# Refining a nanobody against a DUF2158 domain-containing protein

The target is a DUF2158 domain-containing protein from Pseudomonadota: MSFQVGDVVQLNSGGPAMTVTHVGEKKFQHGGVAPIVACTWFEGTKLNKDTFKPEILSKVEKQA

The starting binder is a 123-residue nanobody: EVQLVESGGGLVKPGGSLRLSCAASGRLSSSYLLAWFRQAPGKEREFVSAIYWSGLTYYADSVKGRFTISRDNAKNSLYLQMNSLRAEDTAVYYCAAFDLGDYFSSSEATSYWGQGTLVTVSS

Predicted structure:
């Protein structure tokens, strides 16, 4: 599954709608690279950010 | 540190328009998300709109199609064009800036807020 900056996503387990702010890769010591997705979401007036593996995210129809 | 000052609020009839401005007195970097929030009397402050450094914009469902957020990096300013105003849009409107910092760290963004500008929509 591929994502791009500006996509609105949600964790597959549920939770708030989040905006993708950056798409990148994480390099592991024992080999390989994995895509990572940086997201932001509001909790009231607080803006949170975190990174996620793309396989745990799903696109949503509405913007946050 | 960033200081934010809103202007452009006032009294307007339903169906009318207003344009809010927010002047920043510090450097806004590409890591800042800019936003408008509002707070109606007796209610919690709620999200209105945000604009990312990339130019991407997002709106609360209640304002979609009526409000337009924009930024002018040369003037270090944020704007909210409000059209087709309704009584329920009456609120103090706040400009906010959120410093995202490192994209791939986990954190709450540092936030900066203006003092607010009152918008009253009444016949």
């Amino acid at each position: 599954m591929s994502f791009q900056v500006g996509d609105v996503v949600q964790l597959n387990s549920g939770g708030p709608a989040m905006t993708v702010t950056h798409v990148g890769e994480k390099k592991f010591q024992h080999g390989g690279v994995a895509p990572i997705v940086a997201c932001t979401w509001f909790e009231g007036t607080k803006l949170n950010k975190d990174t996620f593996k793309p396989e745990i995210l799903s696109k949503v129809e509405k913007q946050a | 540190e960033v200081q934010l000052v809103e202007s452009g609020g006032g009294l307007v009839k339903p169906g009318g328009s207003l344009r809010l401005s927010c002047a920043a007195s510090g450097r806004l970097s590409s890591s800042y998300l800019l936003a408008w929030f509002r707070q109606a009397p007796g209610k919690e402050r709620e999200f209105v709109s945000a604009i990312y450094w990339s130019g991407l914009t997002y709106y609360a469902d209640s304002v979609k199609g009526r409000f337009t957020i924009s930024r002018d990096n040369a003037k270090n300013s944020l704007y909210l064009q409000m059209n087709s105003l309704r009584a329920e849009d009456t609120a103090v409107y706040y400009c906010a800036a959120f410093d995202l910092g490192d994209y791939f760290s986990s954190s709450e963004a540092t936030s900066y807020w203006g003092q607010g500008t009152l918008v009253t929509v009444s016949s």

Residues are numbered sequentially along each chain, not by an antibody scheme. Structures and outcomes are all model predictions, and experiments might show something different.

The site lies mostly on the target's β-strands. Target Phe42, Thr45 and Leu47 meet the binder's framework and residues from its CDR1 and CDR3 loops. CDR2 lies over target Val5, Gly6, Val8, Thr19 and Thr21, while CDR3 runs alongside target Leu47 and Lys49 and reaches His22. Each trial modifies the baseline, meaning the best design so far.

## Trial 1: F98T

F98T is likely a setback. In the baseline, Phe98 of CDR3 rests against target Phe42 and Leu47. With threonine, the binder cannot be placed confidently on the target. A small polar side chain presumably covers this hydrophobic patch poorly, and Phe98 stays.

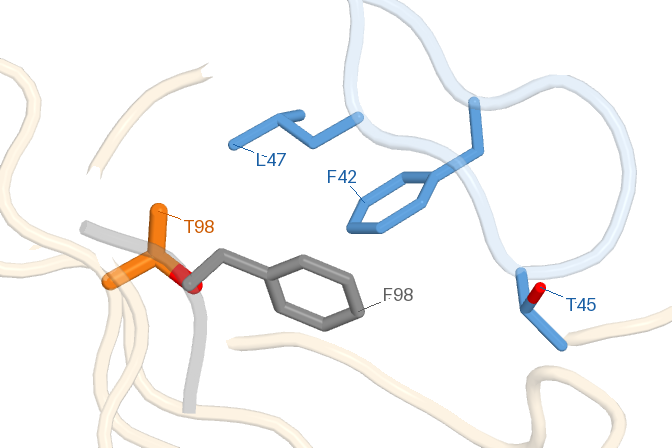
F98T beside target Phe42, Thr45 and Leu47, with the old side chain gray, the new one orange and target residues blue. The close-ups each come from a single predicted structure, whose polar contacts are dashed; the description keeps to bonds found in a majority of the models.

## Trial 2: L56M

L56M probably makes no difference to predicted binding. Leu56 of CDR2 touches target Val5 and Gly6, whereas methionine touches only Gly6. The Val5 contact appears to matter little, and the baseline is unchanged.

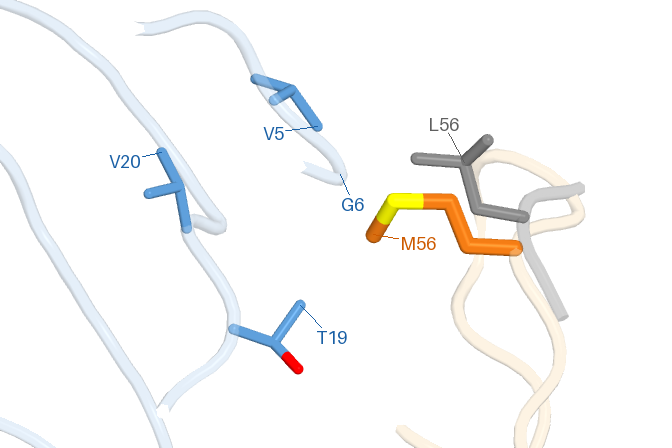
L56M with target Val5, Gly6, Thr19 and Val20.

## Trial 3: Y58V

When Y58V is introduced into the baseline, predicted binding holds steady. Tyr58 of CDR2 hydrogen-bonds to the target's Gly6 backbone and lies against Gly6, Val8 and Thr19. Valine only grazes target Thr19 and Ala64, and binder Leu56 loses target Val5. The contacts do not explain why these losses are tolerated. Tyr58 is retained.

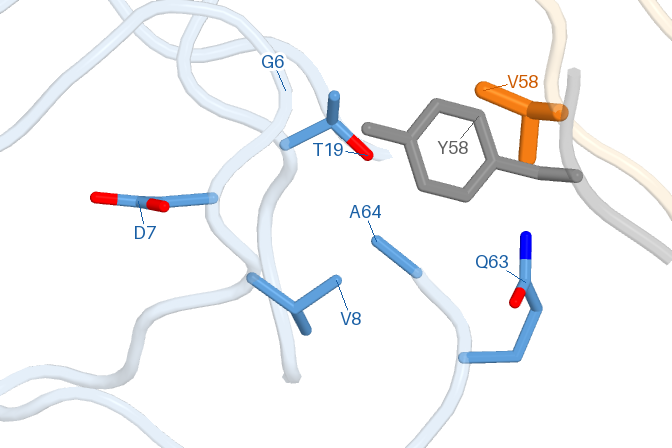
Y58V with target Gly6, Val8, Thr19 and Ala64.

## Trial 4: Y103F

Y103F is likely a wash. Either ring at this CDR3 position sits against target His22, suggesting that the tyrosine hydroxyl adds little. Binder Leu56 again slips away from target Val5, and the substitution is not kept.

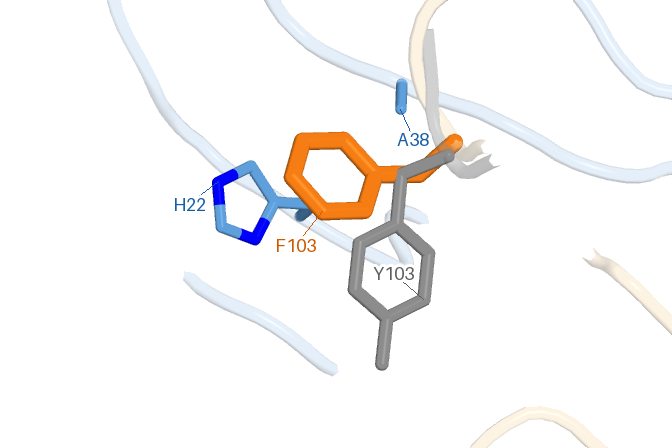
Y103F with target His22 and Ala38.

## Trial 5: W53L+Y103F

W53L+Y103F probably leaves modelled binding unchanged. Neither tryptophan nor leucine at CDR2 position 53 makes lasting contact with the target, and binder Phe103 preserves the contact with target His22. The baseline stands.

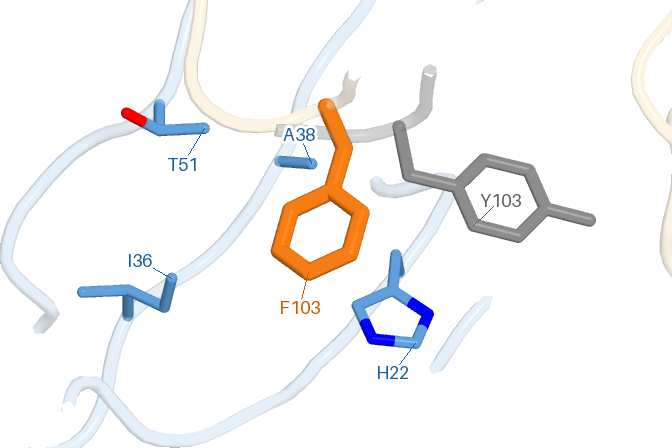
Y103F with target His22, Ile36, Ala38 and Thr51.

## Trial 6: E108W

When E108W enters the baseline, predicted binding declines. Glu108 of CDR3 lies against target Lys46, but the tryptophan variant has no reliable bound arrangement. A bulky, rigid ring may suit this polar surface less well than a flexible, charged side chain. The substitution is dropped.

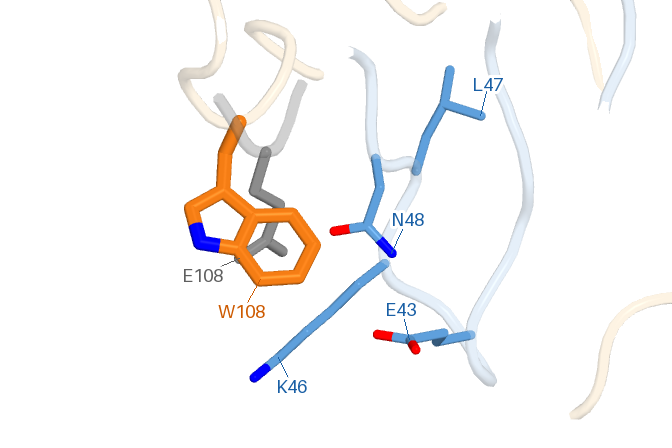
E108W with target Glu43, Lys46, Leu47 and Asn48.

## Trial 7: F98I

F98I is likely a step backward. As with threonine, removing the ring that meets target Phe42 and Leu47 leaves the binder's placement uncertain. Hydrophobicity alone therefore seems insufficient. Both replacements are smaller and β-branched, so the patch may need the reach and flat face of Phe98, which stays.

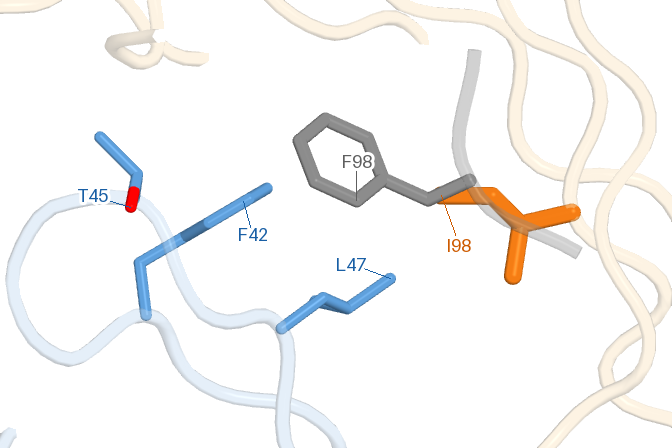
F98I with target Phe42, Thr45 and Leu47.

## Trial 8: W53F+S107T

W53F+S107T probably has no effect on computed binding. Binder position 53 still lacks a steady partner. Ser107 of CDR3 makes a backbone-to-backbone hydrogen bond with target Lys49 and also bonds to it through its side chain. Threonine keeps the backbone bond but trades the other for packing, while binder Leu56 loses target Val5. Neither substitution is adopted.

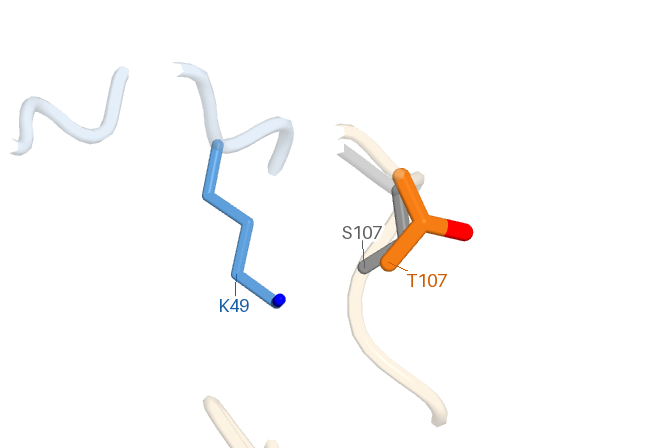
S107T with target Lys49.

## Trial 9: S107G

When S107G is introduced, predicted binding improves. Glycine gives up the side-chain hydrogen bond to target Lys49 and keeps the backbone pairing, so no added contact explains the gain. Glycine can adopt backbone angles unfavorable to serine and threonine, which may let CDR3 pair with less strain. S107G joins the baseline.

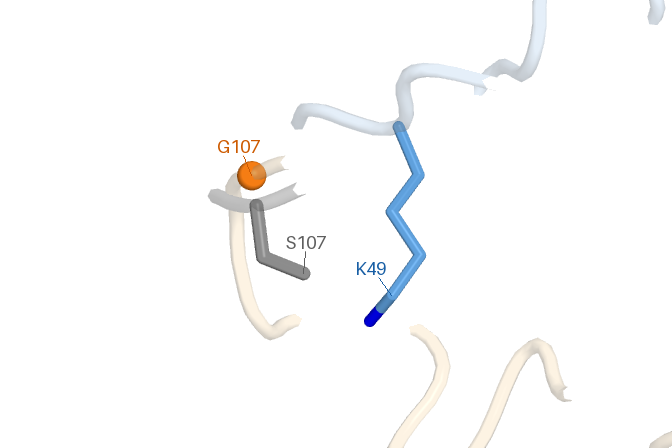
S107G with target Lys49.

## Trial 10: Y103D

Y103D is likely neutral. Binder Tyr103 touches target His22, whereas aspartate makes no consistent contact. Elsewhere, binder Leu33 gains packing against target Phe42. The ring at 103 appears dispensable, but the baseline does not change.

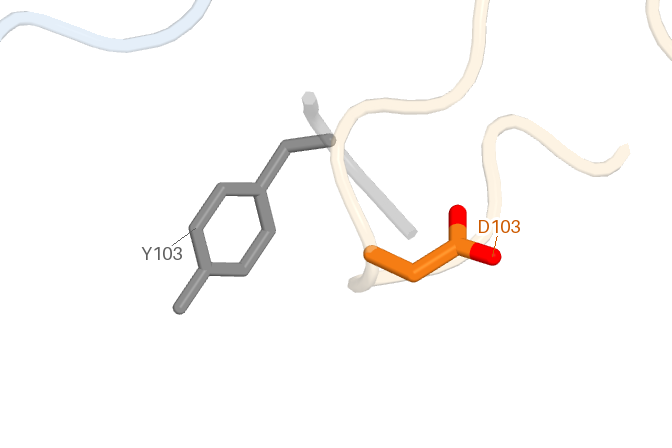
Y103D, with the old binder laid onto the new pose and no target residue close enough to draw.

## Trial 11: Y52R

Y52R probably impairs predicted binding severely. Tyr52 of CDR2 lies across target Thr19 and Thr21 and hydrogen-bonds to Thr40. With arginine, no convincing complex emerges. Threonines offer both methyl and hydroxyl groups, which a rigid ring with a polar tip may match especially well. Tyr52 stays.

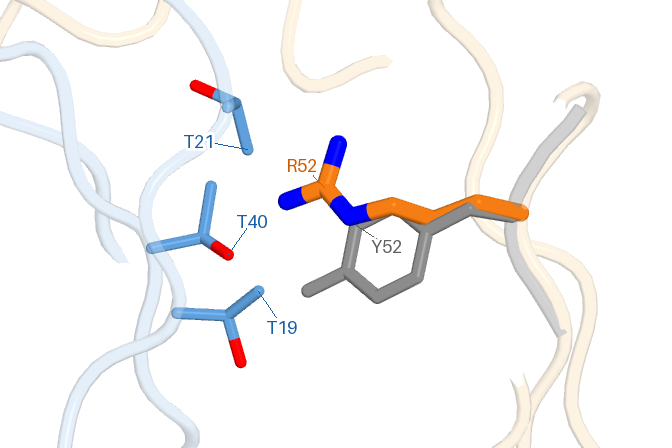
Y52R laid onto the earlier design's pose, with target Thr19, Thr21 and Thr40.

## Trial 12: W53S+S54F+E108R

When W53S+S54F+E108R is added to the baseline, modelled binding improves. Binder position 53 remains without a steady contact, but Phe54 reaches target Val5, where serine had no partner. Arg108 keeps the packing against target Lys46, despite their like charges, and adds a hydrogen bond to target Asn48.

Elsewhere, binder Leu33 gains contact with target Phe42, binder Tyr58 hydrogen-bonds to target Thr19, and binder Leu100 leaves target Leu47. New hydrophobic and polar contacts may both help, but their contributions cannot be separated. All three substitutions are carried forward.

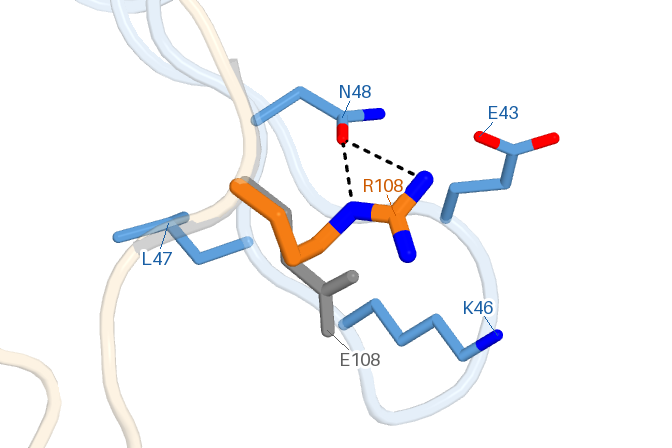
E108R with target Glu43, Lys46, Leu47 and Asn48.

## Trial 13: Y52E+Y58Q+F104Y

Y52E+Y58Q+F104Y is likely a setback. Glu52 retains target Thr21 but loses Thr19 and the hydrogen bond to Thr40. Gln58 still touches target Thr19 but neither bonds to it nor reaches Val8. Tyr104 keeps target His22, Ile36 and Thr51 while losing Gly24 and Ala38.

Binder Leu100 regains target Leu47, and binder Leu33 loses target Phe42. Thinner packing plausibly explains the decline, though no single substitution can be blamed. None is kept.

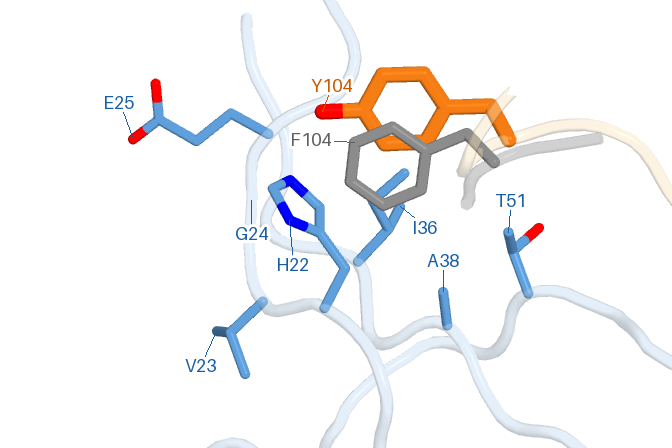
F104Y with target His22, Gly24, Ile36, Ala38 and Thr51.

## Trial 14: Y52L+Y103L

Y52L+Y103L probably weakens computed binding greatly. Leu52 merely brushes target Thr21, losing tyrosine's contacts with Thr19 and Thr40. Leu103 keeps target His22 but loses Thr21, and the backbone of binder Asp102 no longer bonds to target Lys49. Since position 103 tolerates phenylalanine and aspartate, Y52L is the likelier cause, although it is not tested alone. The baseline stands.

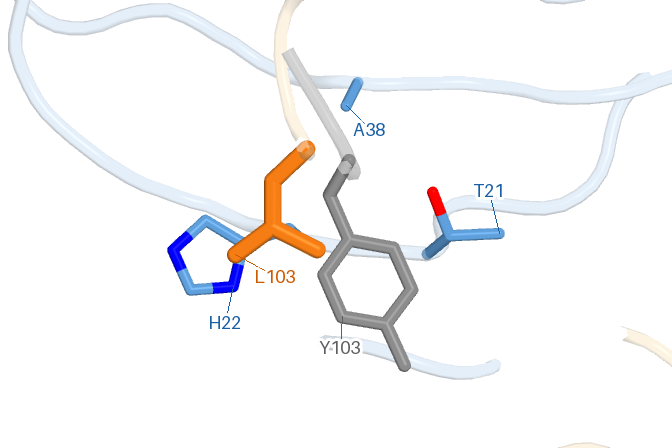
Y103L with target Thr21, His22 and Ala38.

## Trial 15: Y58R+S106R

When Y58R+S106R is introduced, predicted binding strengthens. Arg58 gives up tyrosine's packing on target Val8 and Thr19, but keeps the Thr19 hydrogen bond, bonds to the Gly6 backbone and reaches Gln63. In CDR3, Ser106 touches and hydrogen-bonds to target Asp50; arginine forms a salt bridge with it and extends the packing to Thr51. Binder Leu100 also settles against target Lys49.

Arginine's length and charged, hydrogen-donating tip may help at either position. Both substitutions join the baseline.

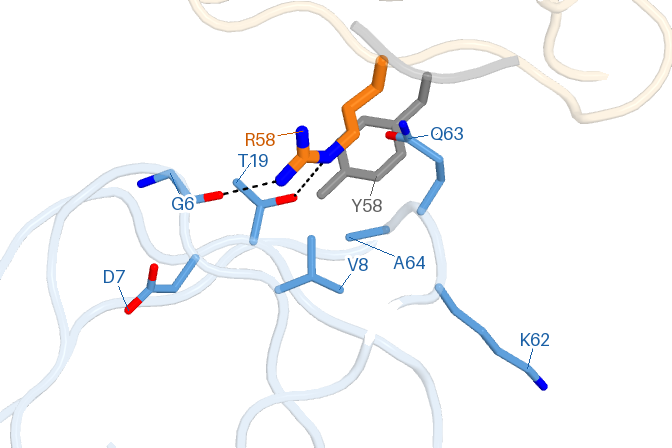
Y58R with target Gly6, Val8, Thr19 and Gln63.

## Trial 16: F98T+S105K

F98T+S105K is likely a major setback. In the baseline, binder Phe98 covers target Phe42 and Leu47, and binder Ser105 hydrogen-bonds to target Lys49. The variant cannot be positioned reliably. F98T is unfavorable alone in trial 1, and a lysine near target Lys49 may add repulsion. Both are discarded.

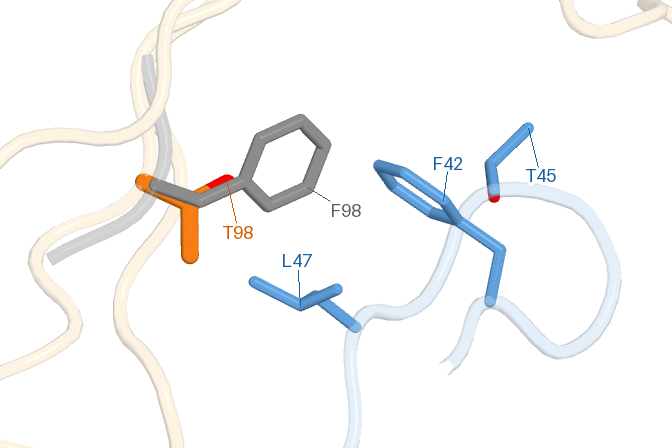
F98T laid onto the earlier design's pose, with target Phe42, Thr45 and Leu47.

## Trial 17: S105E+R106Y+A109W

S105E+R106Y+A109W probably impairs predicted binding sharply. In the baseline, Ser105 bonds to target Lys49 and Arg106 pairs with target Asp50. Ala109 nestles against target Leu47 and Lys49, its backbone bonded to that of Leu47. The variant yields no trustworthy complex. Losing the salt bridge or crowding the backbone pairing with tryptophan could be responsible, but neither effect is isolated. The baseline is retained.

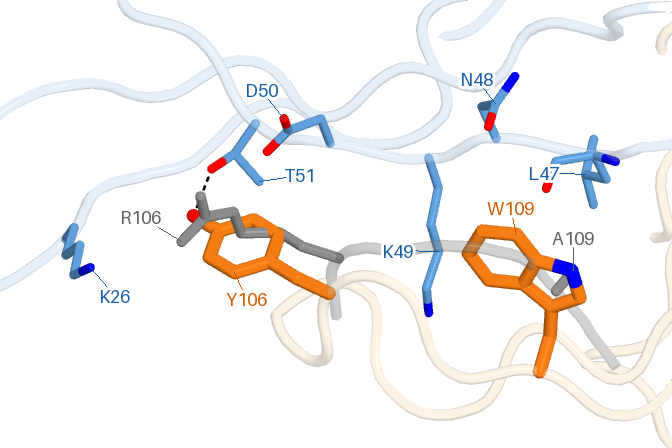
A109W and R106Y with target Leu47, Lys49, Asp50 and Thr51.

## The resulting design

The best design comes from trial 15 and carries W53S+S54F+Y58R+S106R+S107G+E108R. It is predicted to bind far better than the starting nanobody. Its interface is modelled confidently and includes a salt bridge between binder Arg108 and target Glu43.

Its sequence is: EVQLVESGGGLVKPGGSLRLSCAASGRLSSSYLLAWFRQAPGKEREFVSAIYSFGLTRYADSVKGRFTISRDNAKNSLYLQMNSLRAEDTAVYYCAAFDLGDYFSRGRATSYWGQGTLVTVSS

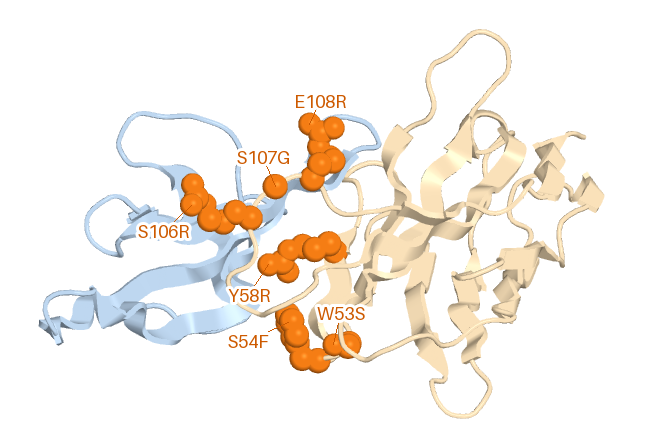
The final complex, with the target pale blue, the binder pale orange and side chains that differ from the start as orange spheres.

## What this target wants from a binder

The predictions favor aromatic anchors at binder positions 98 and 52: phenylalanine against target Phe42 and Leu47, and tyrosine across target Thr19 and Thr21, bonded to Thr40. Binder Leu33, Phe37, Arg45, Phe47 and Trp113 add packing around target Phe42 and Thr45, and binder Phe104 covers the surface near target Ile36, though none of these is varied alone.

Along target Leu47 and Lys49, the predictions favor backbone pairing through small residues, with glycine at 107 and alanine retained at 109. They also favor Phe54 and arginines at 58, 106 and 108, although each is supported only in combination. Binder positions 53, 56 and 103 appear tolerant of the changes tried.

The changes to avoid are replacing Phe98 or Tyr52, placing tryptophan at 108 and, less certainly, putting a charge at 105 or a bulky ring at 106 or 109.